# An antibody Fv against a helix-turn-helix protein

The target is a helix-turn-helix domain-containing protein, or possibly one domain of it: MTTTVIERKWHTTAEVAEMLGFGLSKTKMLVLTGEIRSVKIGRNRRILPAWVDEYVNRCATAAEEWSA

The starting design is an antibody Fv: VH: EVQLVESGGGLVQPGGSLRLSCAASGYTFDDHLMNWVRQAPGKGLEWVGRILAEFDYIQYSGKFKGRFTISADTSKNTAYLQMNSLRAEDTAVYYCARGDEEEPTTMTVWGQGTLVTVSS VL: DIQMTQSPSSLSASVGDRVTITCRSSQSLLFSDGDNRLEWYQQKPGKAPKLLIYKASNLQSGVPSRFSGSGSGTDFTLTISSLQPEDFATYYCFQSVEIPFTFGQGTKVEIK

Backbone model:
Amino acid sequence: MTTTVIERKWHTTAEVAEMLGFGLSKTKMLVLTGEIRSVKIGRNRRILPAWVDEYVNRCATAAEEWSA
Amino acid sequence: EVQLVESGGGLVQPGGSLRLSCAASGYTFDDHLMNWVRQAPGKGLEWVGRILAEFDYIQYSGKFKGRFTISADTSKNTAYLQMNSLRAEDTAVYYCARGDEEEPTTMTVWGQGTLVTVSS
Amino acid sequence: DIQMTQSPSSLSASVGDRVTITCRSSQSLLFSDGDNRLEWYQQKPGKAPKLLIYKASNLQSGVPSRFSGSGSGTDFTLTISSLQPEDFATYYCFQSVEIPFTFGQGTKVEIK
């Protein structure tokens, strides 16, 4: 028997928190304020993987500027 | 229909305390940012702070930190502003306000305001 | 802190006039998502403020199309294309980029 894996196109806020190693409250605030881009689908906010990458890249760029 | 109703305003002496309430209806309280904004008589608007009630995640204008405390009770769908060590300059109408689900950081729904008067 | 300066402090205009109000911030209001976090609020005497414009140029639902917002960075404008009697109010700009969030001092619009 083979199991078909369906890749998710969207992340939840909880998944993003786990990916970043943040607490859920911090991540929820980042999503609600728009620091991490999201869209509202029904009652839930969804985050594309690329939007998490954009946040991480902004943080990394800020850290490099401080070091330079 | 989303509604916000402030209460708890009144006359208080300098150095006194008051607790304002903002009762919310028509939505899930813990999914939205609730703001407190004040307006001294004849003056402009001033942002006090906000809370994400689900997590007790609070942000303040530094001007009020230490004297004012924002909190919420999600079971009562109510936010609070505890004001301590009140001064004459704290005399104002105090509003609560929140955004909508599409733009949670805006202030699209406002209460009617409650007046706090600090006078000897 | 980001200072928000409105101009003019007050104005008087006739019904049908085009009215412009400017808001200048001491720092850029461009947020990390590429949007300007500048809002315009209308307040009538004895009433709570009402959101008109968010993200500098987006018209809030239920707001008449005669209201529009423009600008970016540090310079923003609220325009009323054809002033109506019900537009008598004080208008405030507001930034939500950096805590403490701040309002402009207000612009009072009077109808002749």
């Amino acid at each position: 028997m083979t199991t078909t894996v369906i890749e998710r196109k969207w992340h939840t806020t909880a998944e993003v928190a786990e990916m970043l190693g943040f607490g859920l409250s911090k991540t929820k605030m980042l999503v609600l304020t728009g620091e991490i881009r999201s869209v509202k689908i029904g009652r839930n906010r969804r985050i594309l993987p690329a939007w998490v990458d954009e946040y991480v890249n902004r943080c990394a760029t800020a850290a490099e500027e401080w070091s330079a | 229909e989303v509604q916000l109703v402030e209460s708890g305003g009144g006359l208080v002496q300098p150095g006194g305390s008051l607790r304002l309430s903002c009762a919310a209806s028509g939505y899930t309280f813990d999914d939205h940012l609730m703001n407190w904004v004040r307006q001294a008589p004849g003056k402009g608007l001033e942002w006090v702070g906000r809370i994400l009630a689900e997590f007790d995640y609070i942000q303040y204008s530094g001007k009020f930190k230490g004297r004012f405390t924002i909190s919420a009770d999600t079971s009562k769908n109510t936010a609070y502003l505890q004001m301590n060590s009140l001064r004459a300059e704290d005399t104002a109408v105090y509003y609560c306000a929140r955004g909508d689900e599409e733009e949670p950081t805006t202030m699209t729904v406002w209460g009617q305001g409650t007046l706090v008067t600090v006078s000897s | 802190d980001i200072q928000m300066t409105q101009s003019p402090s007050s104005l008087s205009a006739s019904v049908g006039d085009r009215v412009t109000i400017t808001c200048r911030s001491s720092q850029s209001l461009l947020f990390s998502d590429g949007d300007n976090r500048l809002e315009w609020y209308q307040q009538k005497p004895g009433k709570a403020p009402k959101l008109l414009i968010y993200k500098a140029s987006n018209l809030q639902s239920g707001v008449p199309s005669r209201f529009s917002g423009s600008g970016s960075g540090t310079d923003f404008t609220l325009t009323i294309s054809s002033l109506q009697p019900e537009d008598f109010a004080t208008y405030y700009c507001f930034q939500s980029v950096e805590i403490p969030f701040t309002f402009g001092q207000g612009t009072k619009v009077e109808i002749k």

All structures and binding effects here are computed predictions, not experimental findings. Binder residues are marked VH or VL, and numbering is sequential along each chain.

At the start, VH CDR-H1 and CDR-H2 lie against the target helix that carries Lys28, Met29 and Leu32, with VH Asp31 and Glu54 forming salt bridges to Lys28. CDR-H3 reaches target Lys40 and Arg45, while VL CDR-L1 covers target Thr33 to Glu35 and Arg58.

## The helix face and its neighbouring loop

What happens with VH aspartate 31 to glutamate, VH leucine 33 to proline and VL aspartate 33 to proline? Predicted affinity is much higher, and this mutant becomes the running best. The pose shifts. VH residue 31 gives up its salt bridge to target Lys28 and VH residue 33 leaves target Met29, both now only grazing the helix. VL Pro33 gains a backbone hydrogen bond to target Arg37, and VH Arg50 and Leu52 settle against target Thr33. The new seating may explain the gain, but no single mutation can be credited.

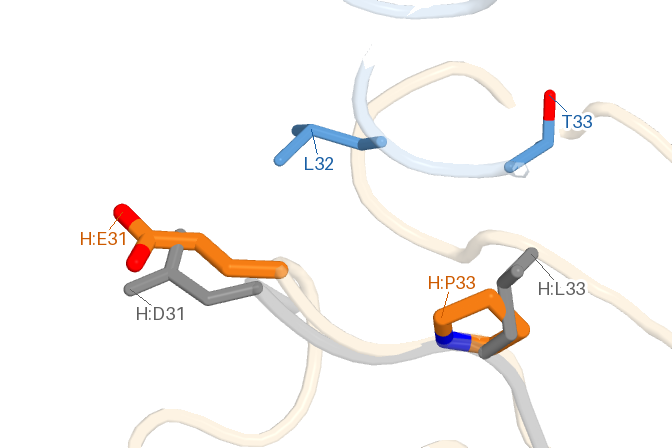
VH Asp31 to Glu and Leu33 to Pro near target Leu32 and Thr33, with the old binder laid onto the new pose, old side chains gray, new ones orange and target residues blue. Throughout, dashed lines are the polar contacts of just the one model drawn; the text counts only contacts that most of the models share.

How do VH glutamate 31 to isoleucine, VH glutamine 59 to asparagine and VL phenylalanine 31 to arginine fare? They come out far behind in the prediction. VH Ile31 packs on target Leu32, while VH Asn59 loses a faint contact with target Glu35. VL Phe31 rests on target Glu35, Arg37 and Arg58; its replacement brings positive charge beside both arginines, a likely source of repulsion.

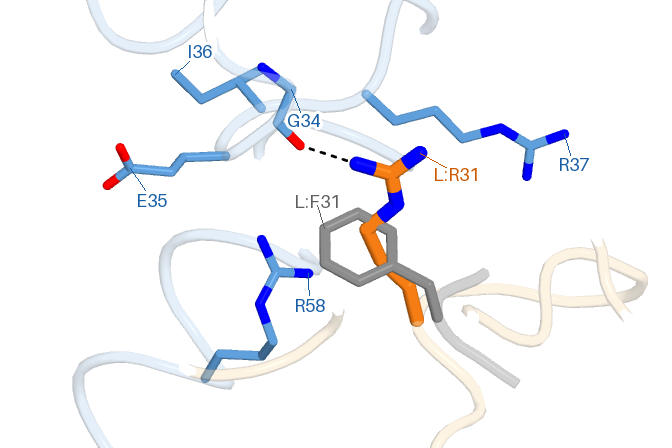
VL Phe31 to Arg beside target Glu35, Arg37 and Arg58.

What about VH phenylalanine 55 to arginine, VH glutamate 102 to glutamine and VL aspartate 35 to lysine? Predicted affinity is lower. VH Arg55 loses the ring's packing on target Lys28, and VH Gln102 trades a backbone bond with target Arg45 for contacts with Lys40. VL Lys35 turns a salt bridge with target Arg37 into a meeting of like charges, which probably costs something.

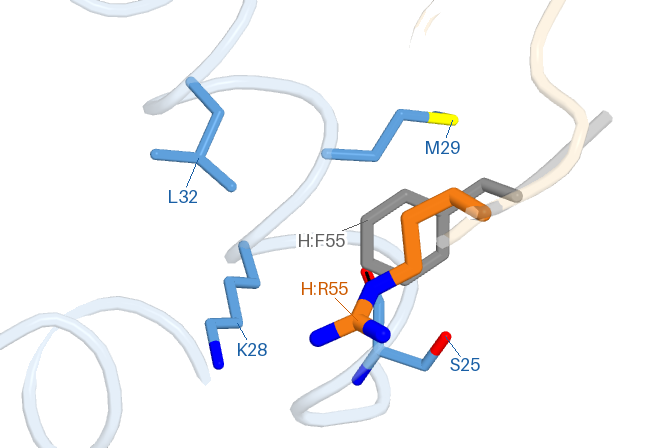
VH Phe55 to Arg beside target Ser25, Lys28 and Met29.

Where do VH phenylalanine 55 to tyrosine, VH proline 104 to glutamate and VL serine 32 to asparagine lead? The mutant falls far behind in the prediction, with no reliable pose. In the running best, VH Phe55 and Pro104 pack on the target helix, and VL Ser32 hydrogen-bonds to target Arg37, Trp51 and Glu54. A bulkier residue may not fit the serine's site.

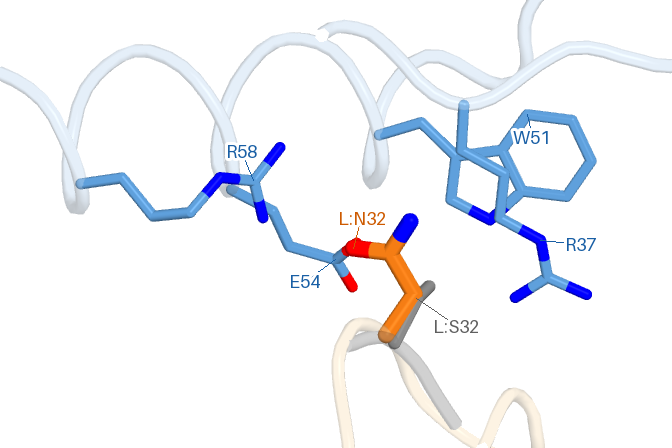
VL Ser32 to Asn near target Arg37, Trp51 and Glu54, overlaid on the earlier pose.

What follows from VH arginine 50 to serine, VL glycine 34 to proline and VL arginine 37 to lysine? Predicted affinity is much lower, and the placement is uncertain. The two original arginines bond to the target backbone at Thr33 and Gly34, which shorter side chains may fail to reach. VL Gly34 has no steady contact, though proline could reshape its loop.

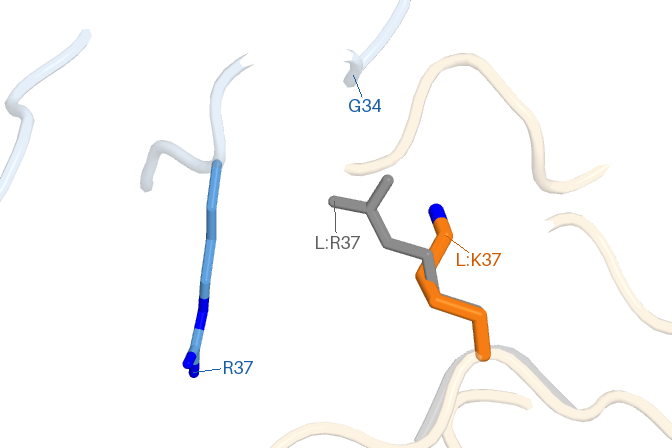
VL Arg37 to Lys near target Gly34, overlaid on the earlier pose.

How does a mutant with VH phenylalanine 55 to histidine, VH tyrosine 57 to histidine and VL phenylalanine 31 to tyrosine compare? It trails badly in the prediction. VH His55 and VL Tyr31 each add hydrogen bonding, but VL Tyr31 stops packing on target Arg37. VH His57 keeps only target Met29, losing Thr33 and the hydrogen bond to Glu35. The new bonds apparently cannot repay these losses.

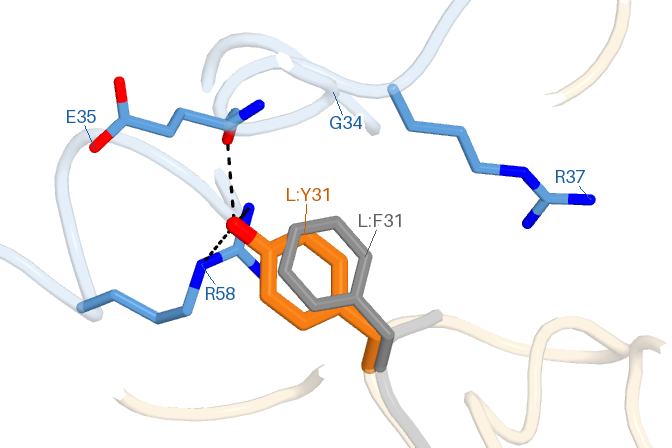
VL Phe31 to Tyr beside target Glu35, Arg37 and Arg58.

## CDR-L1, CDR-H2 and the surface they share

What is the effect of VH glutamate 31 to aspartate, VL glycine 34 to serine and VL aspartate 35 to proline? The prediction puts them behind. VH residue 31 still only brushes target Leu32. VL Ser34 gains a backbone bond to target Arg37, while VL Pro35 packs there without the salt bridge. Nearby, VL Ser32 loses target Arg37 and VL Phe31 loses its backbone bond to Arg58, suggesting a disturbed loop.

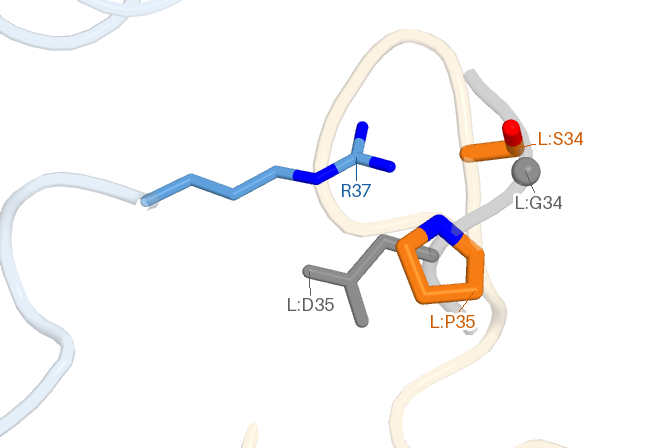
VL Asp35 to Pro and Gly34 to Ser beside target Arg37.

And VH tyrosine 57 to leucine, VL serine 32 to phenylalanine and VL lysine 55 to leucine? Predicted affinity drops sharply, and no dependable pose emerges. Removing VL Lys55 takes a like charge away from target Arg37. However, neither of the other new side chains can make the hydrogen bonds that VH Tyr57 and VL Ser32 supply.

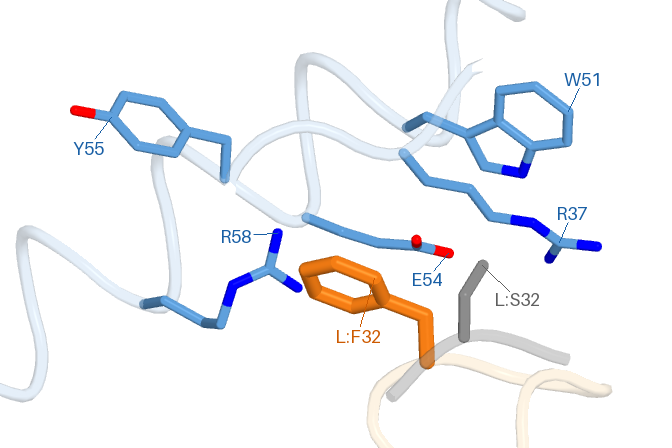
VL Ser32 to Phe near target Arg37, Trp51 and Glu54, overlaid on the earlier pose.

What do VH glutamate 54 to arginine, VH tyrosine 57 to leucine and VL serine 32 to valine do? This mutant also lands far behind in the prediction, without a settled pose. VH Glu54 only skims target Leu32 in the running best. Valine is small but has no hydroxyl, and the VH Tyr57 hydroxyl is again missing, so lost hydrogen bonds are a plausible cause.

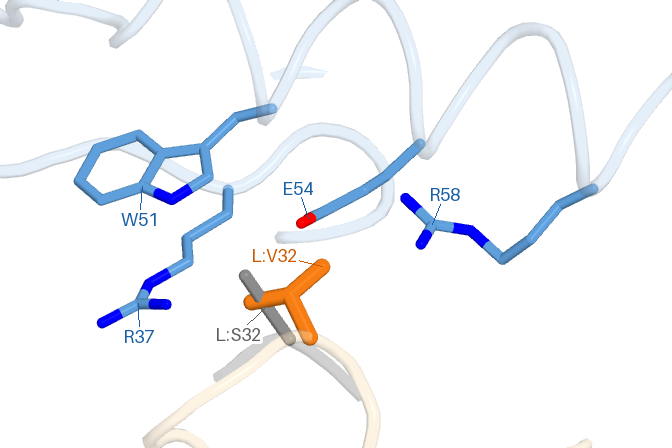
VL Ser32 to Val near target Arg37, Trp51 and Glu54, overlaid on the earlier pose.

How do VH glutamate 31 to alanine, VL phenylalanine 31 to tyrosine and VL aspartate 35 to glutamate turn out? Predicted affinity is far lower, with the pose unresolved. VH Glu31 hardly meets the target, and the two VL changes beside target Arg37 are chemically mild. The old contacts do not explain so large a drop.

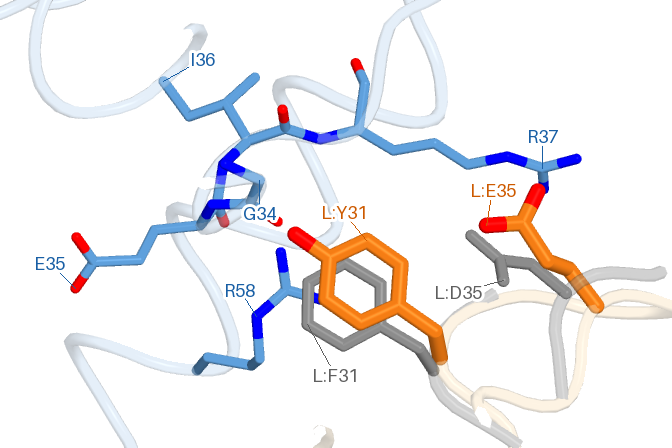
VL Phe31 to Tyr and Asp35 to Glu near target Glu35, Arg37 and Arg58, overlaid on the earlier pose.

## CDR-H3 and the adjoining loops

What comes of VH glutamate 101 to glycine, proline 104 to serine and threonine 105 to isoleucine? They finish far behind in the prediction. VH Gly101 loses the salt bridge to target Lys40 and the backbone bond to Arg45. Packing on target Thr33 passes from VH residue 104 to Ile105, and VH Tyr57 lets go of target Glu35. Glycine and the loss of proline may also loosen the loop.

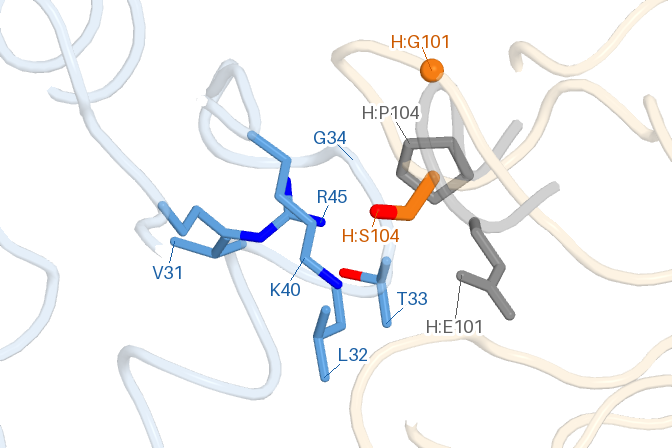
VH Pro104 to Ser and Glu101 to Gly near target Leu32, Thr33, Lys40 and Arg45.

What about VH arginine 50 to glutamine, glutamate 102 to tyrosine and threonine 105 to leucine? The result is lower predicted affinity. VH Tyr102 packs on target Lys40 but lacks the backbone bond to Arg45, and VH Leu105 packs on target Gly34. VH Gln50, Leu52 and Pro104 all lose target Thr33, which may outweigh the added packing.

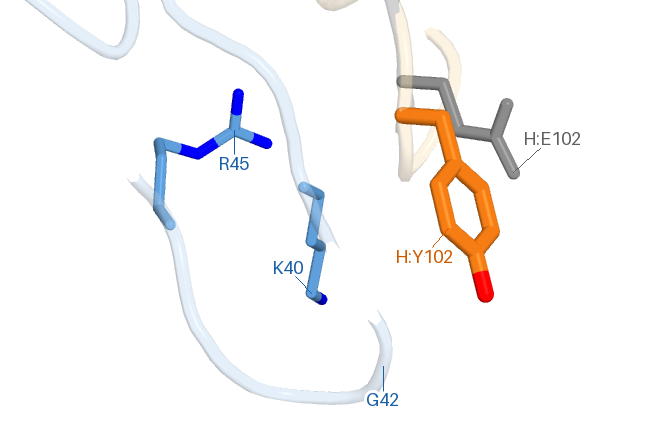
VH Glu102 to Tyr beside target Lys40 and Arg45.

How does the Fv respond to VL serine 32 to lysine, proline 33 to serine and arginine 37 to glutamine? It slips far behind in the prediction and cannot be placed with confidence. All three original residues hydrogen-bond to the target, at Gly34, Arg37, Trp51 or Glu54. The lysine could also bring bulk and positive charge next to target Arg37.

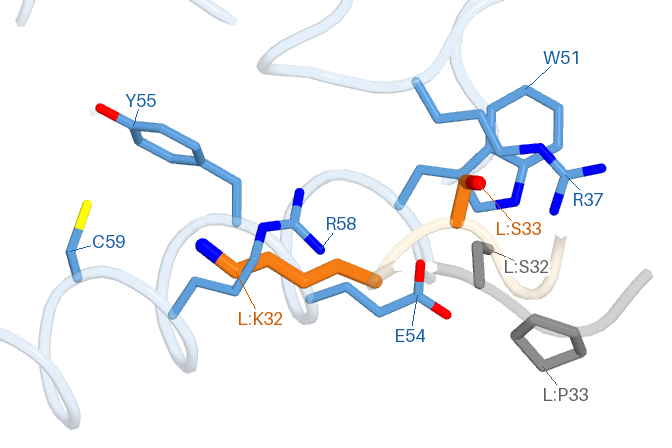
VL Ser32 to Lys and Pro33 to Ser near target Arg37, Trp51 and Glu54, overlaid on the earlier pose.

What results from VH phenylalanine 55 to valine, VL aspartate 35 to glutamine and VL arginine 37 to tyrosine? Predicted affinity is much lower, again with no trustworthy pose. Valine is probably too short to span target Ser25, Lys28 and Met29. The VL mutations remove the acid facing target Arg37 and the arginine bonded to target Gly34.

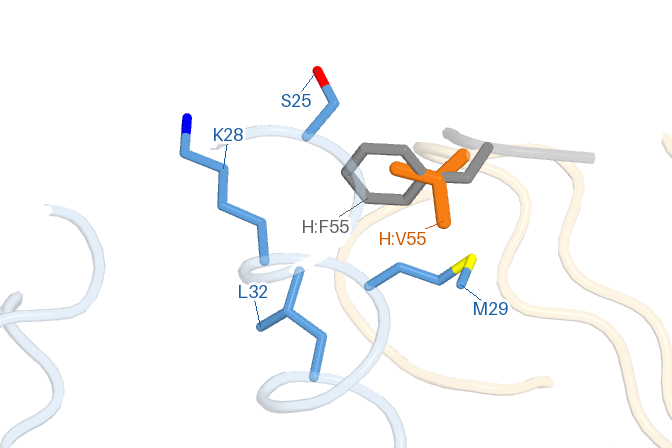
VH Phe55 to Val near target Ser25, Lys28 and Met29, overlaid on the earlier pose.

Where do VH glycine 99 to alanine, VH glutamate 102 to tyrosine and VL aspartate 35 to leucine leave the design? This mutant comes out ahead in the prediction and becomes the running best. VH Tyr102 packs on target Lys40, this time keeping the backbone bond to Arg45, with VH Arg50 still in place. VL Leu35 packs on target Arg37, so the salt bridge there appears dispensable. VH Ala99 makes no steady contact but might stiffen its loop. The three contributions cannot be separated.

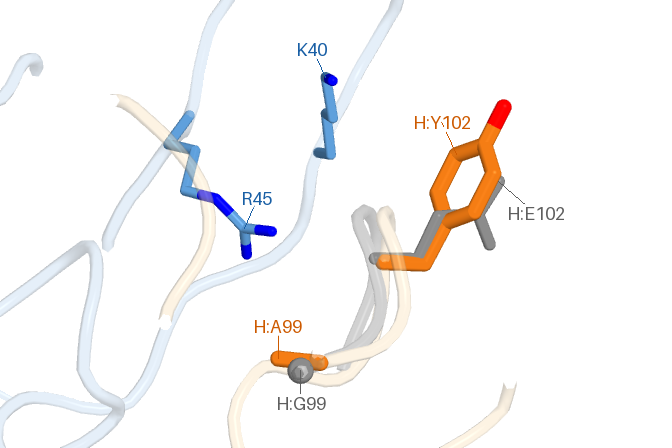
VH Glu102 to Tyr and Gly99 to Ala, with target Lys40 and Arg45.

What happens with VH tyrosine 102 to leucine, VH proline 104 to threonine and VL phenylalanine 31 to leucine? Predicted affinity is far below that of the running best. VH Leu102 keeps the tyrosine's contacts. VH Thr104 trades packing on target Thr33 and Gly34 for packing on Leu32 and hydrogen bonds to the target backbone. VL Leu31 retains only its packing on target Arg58. The lost packing of the proline and phenylalanine rings is a likely cause.

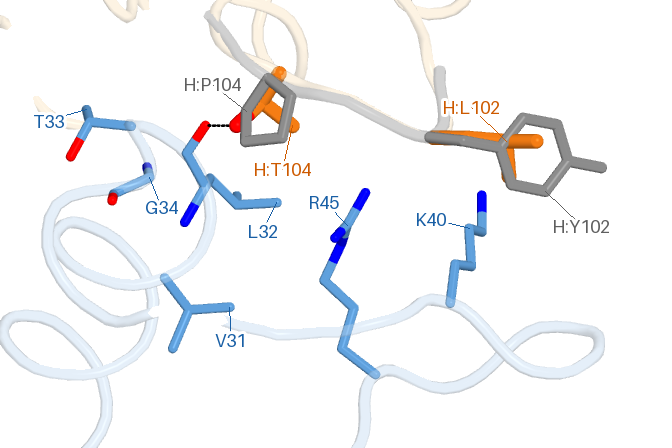
VH Pro104 to Thr and Tyr102 to Leu near target Leu32, Thr33, Lys40 and Arg45.

## The interface as a whole

The best design overall carries VH Glu31, Pro33, Ala99 and Tyr102 with VL Pro33 and Leu35. It comes out far ahead of the start in the prediction, with a confidently modelled interface.

Its sequence is: VH: EVQLVESGGGLVQPGGSLRLSCAASGYTFDEHPMNWVRQAPGKGLEWVGRILAEFDYIQYSGKFKGRFTISADTSKNTAYLQMNSLRAEDTAVYYCARADEYEPTTMTVWGQGTLVTVSS VL: DIQMTQSPSSLSASVGDRVTITCRSSQSLLFSPGLNRLEWYQQKPGKAPKLLIYKASNLQSGVPSRFSGSGSGTDFTLTISSLQPEDFATYYCFQSVEIPFTFGQGTKVEIK

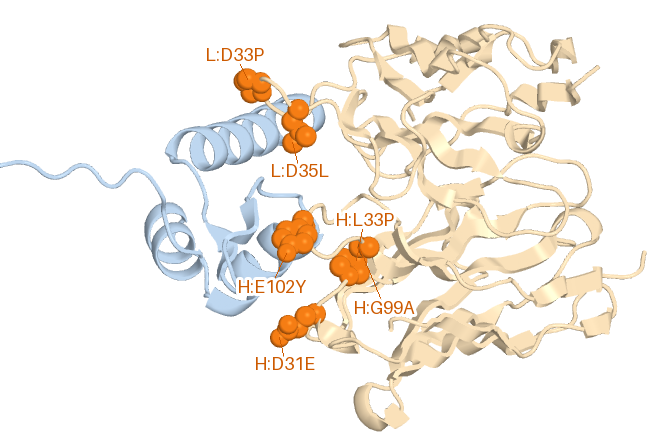
The whole final complex, with the target pale blue, the binder pale orange and side chains that differ from the start as orange spheres.

Because mutations come in groups, preferences at single positions are inferences. Along the target helix, the predictions favor hydrophobic and aromatic cover from VH Leu52, Phe55 and Tyr57, with the tyrosine hydroxyl reaching target Glu35 and VH Glu54 pairing with target Lys28. At target Thr33 and Gly34, they favor backbone bonding by VH Arg50 and VL Arg37, alongside packing by VH Pro104. Target Lys40 appears to suit an acid at VH 101 and a ring at VH 102.

Around target Arg37 and Arg58, the predictions favor VL Phe31, a small hydroxyl at VL 32, and the packing and backbone bonding of VL Leu35 and Pro33. They argue against adding positive charge near those arginines, enlarging VL Ser32, or trading broad ring contacts for extra hydrogen bonds.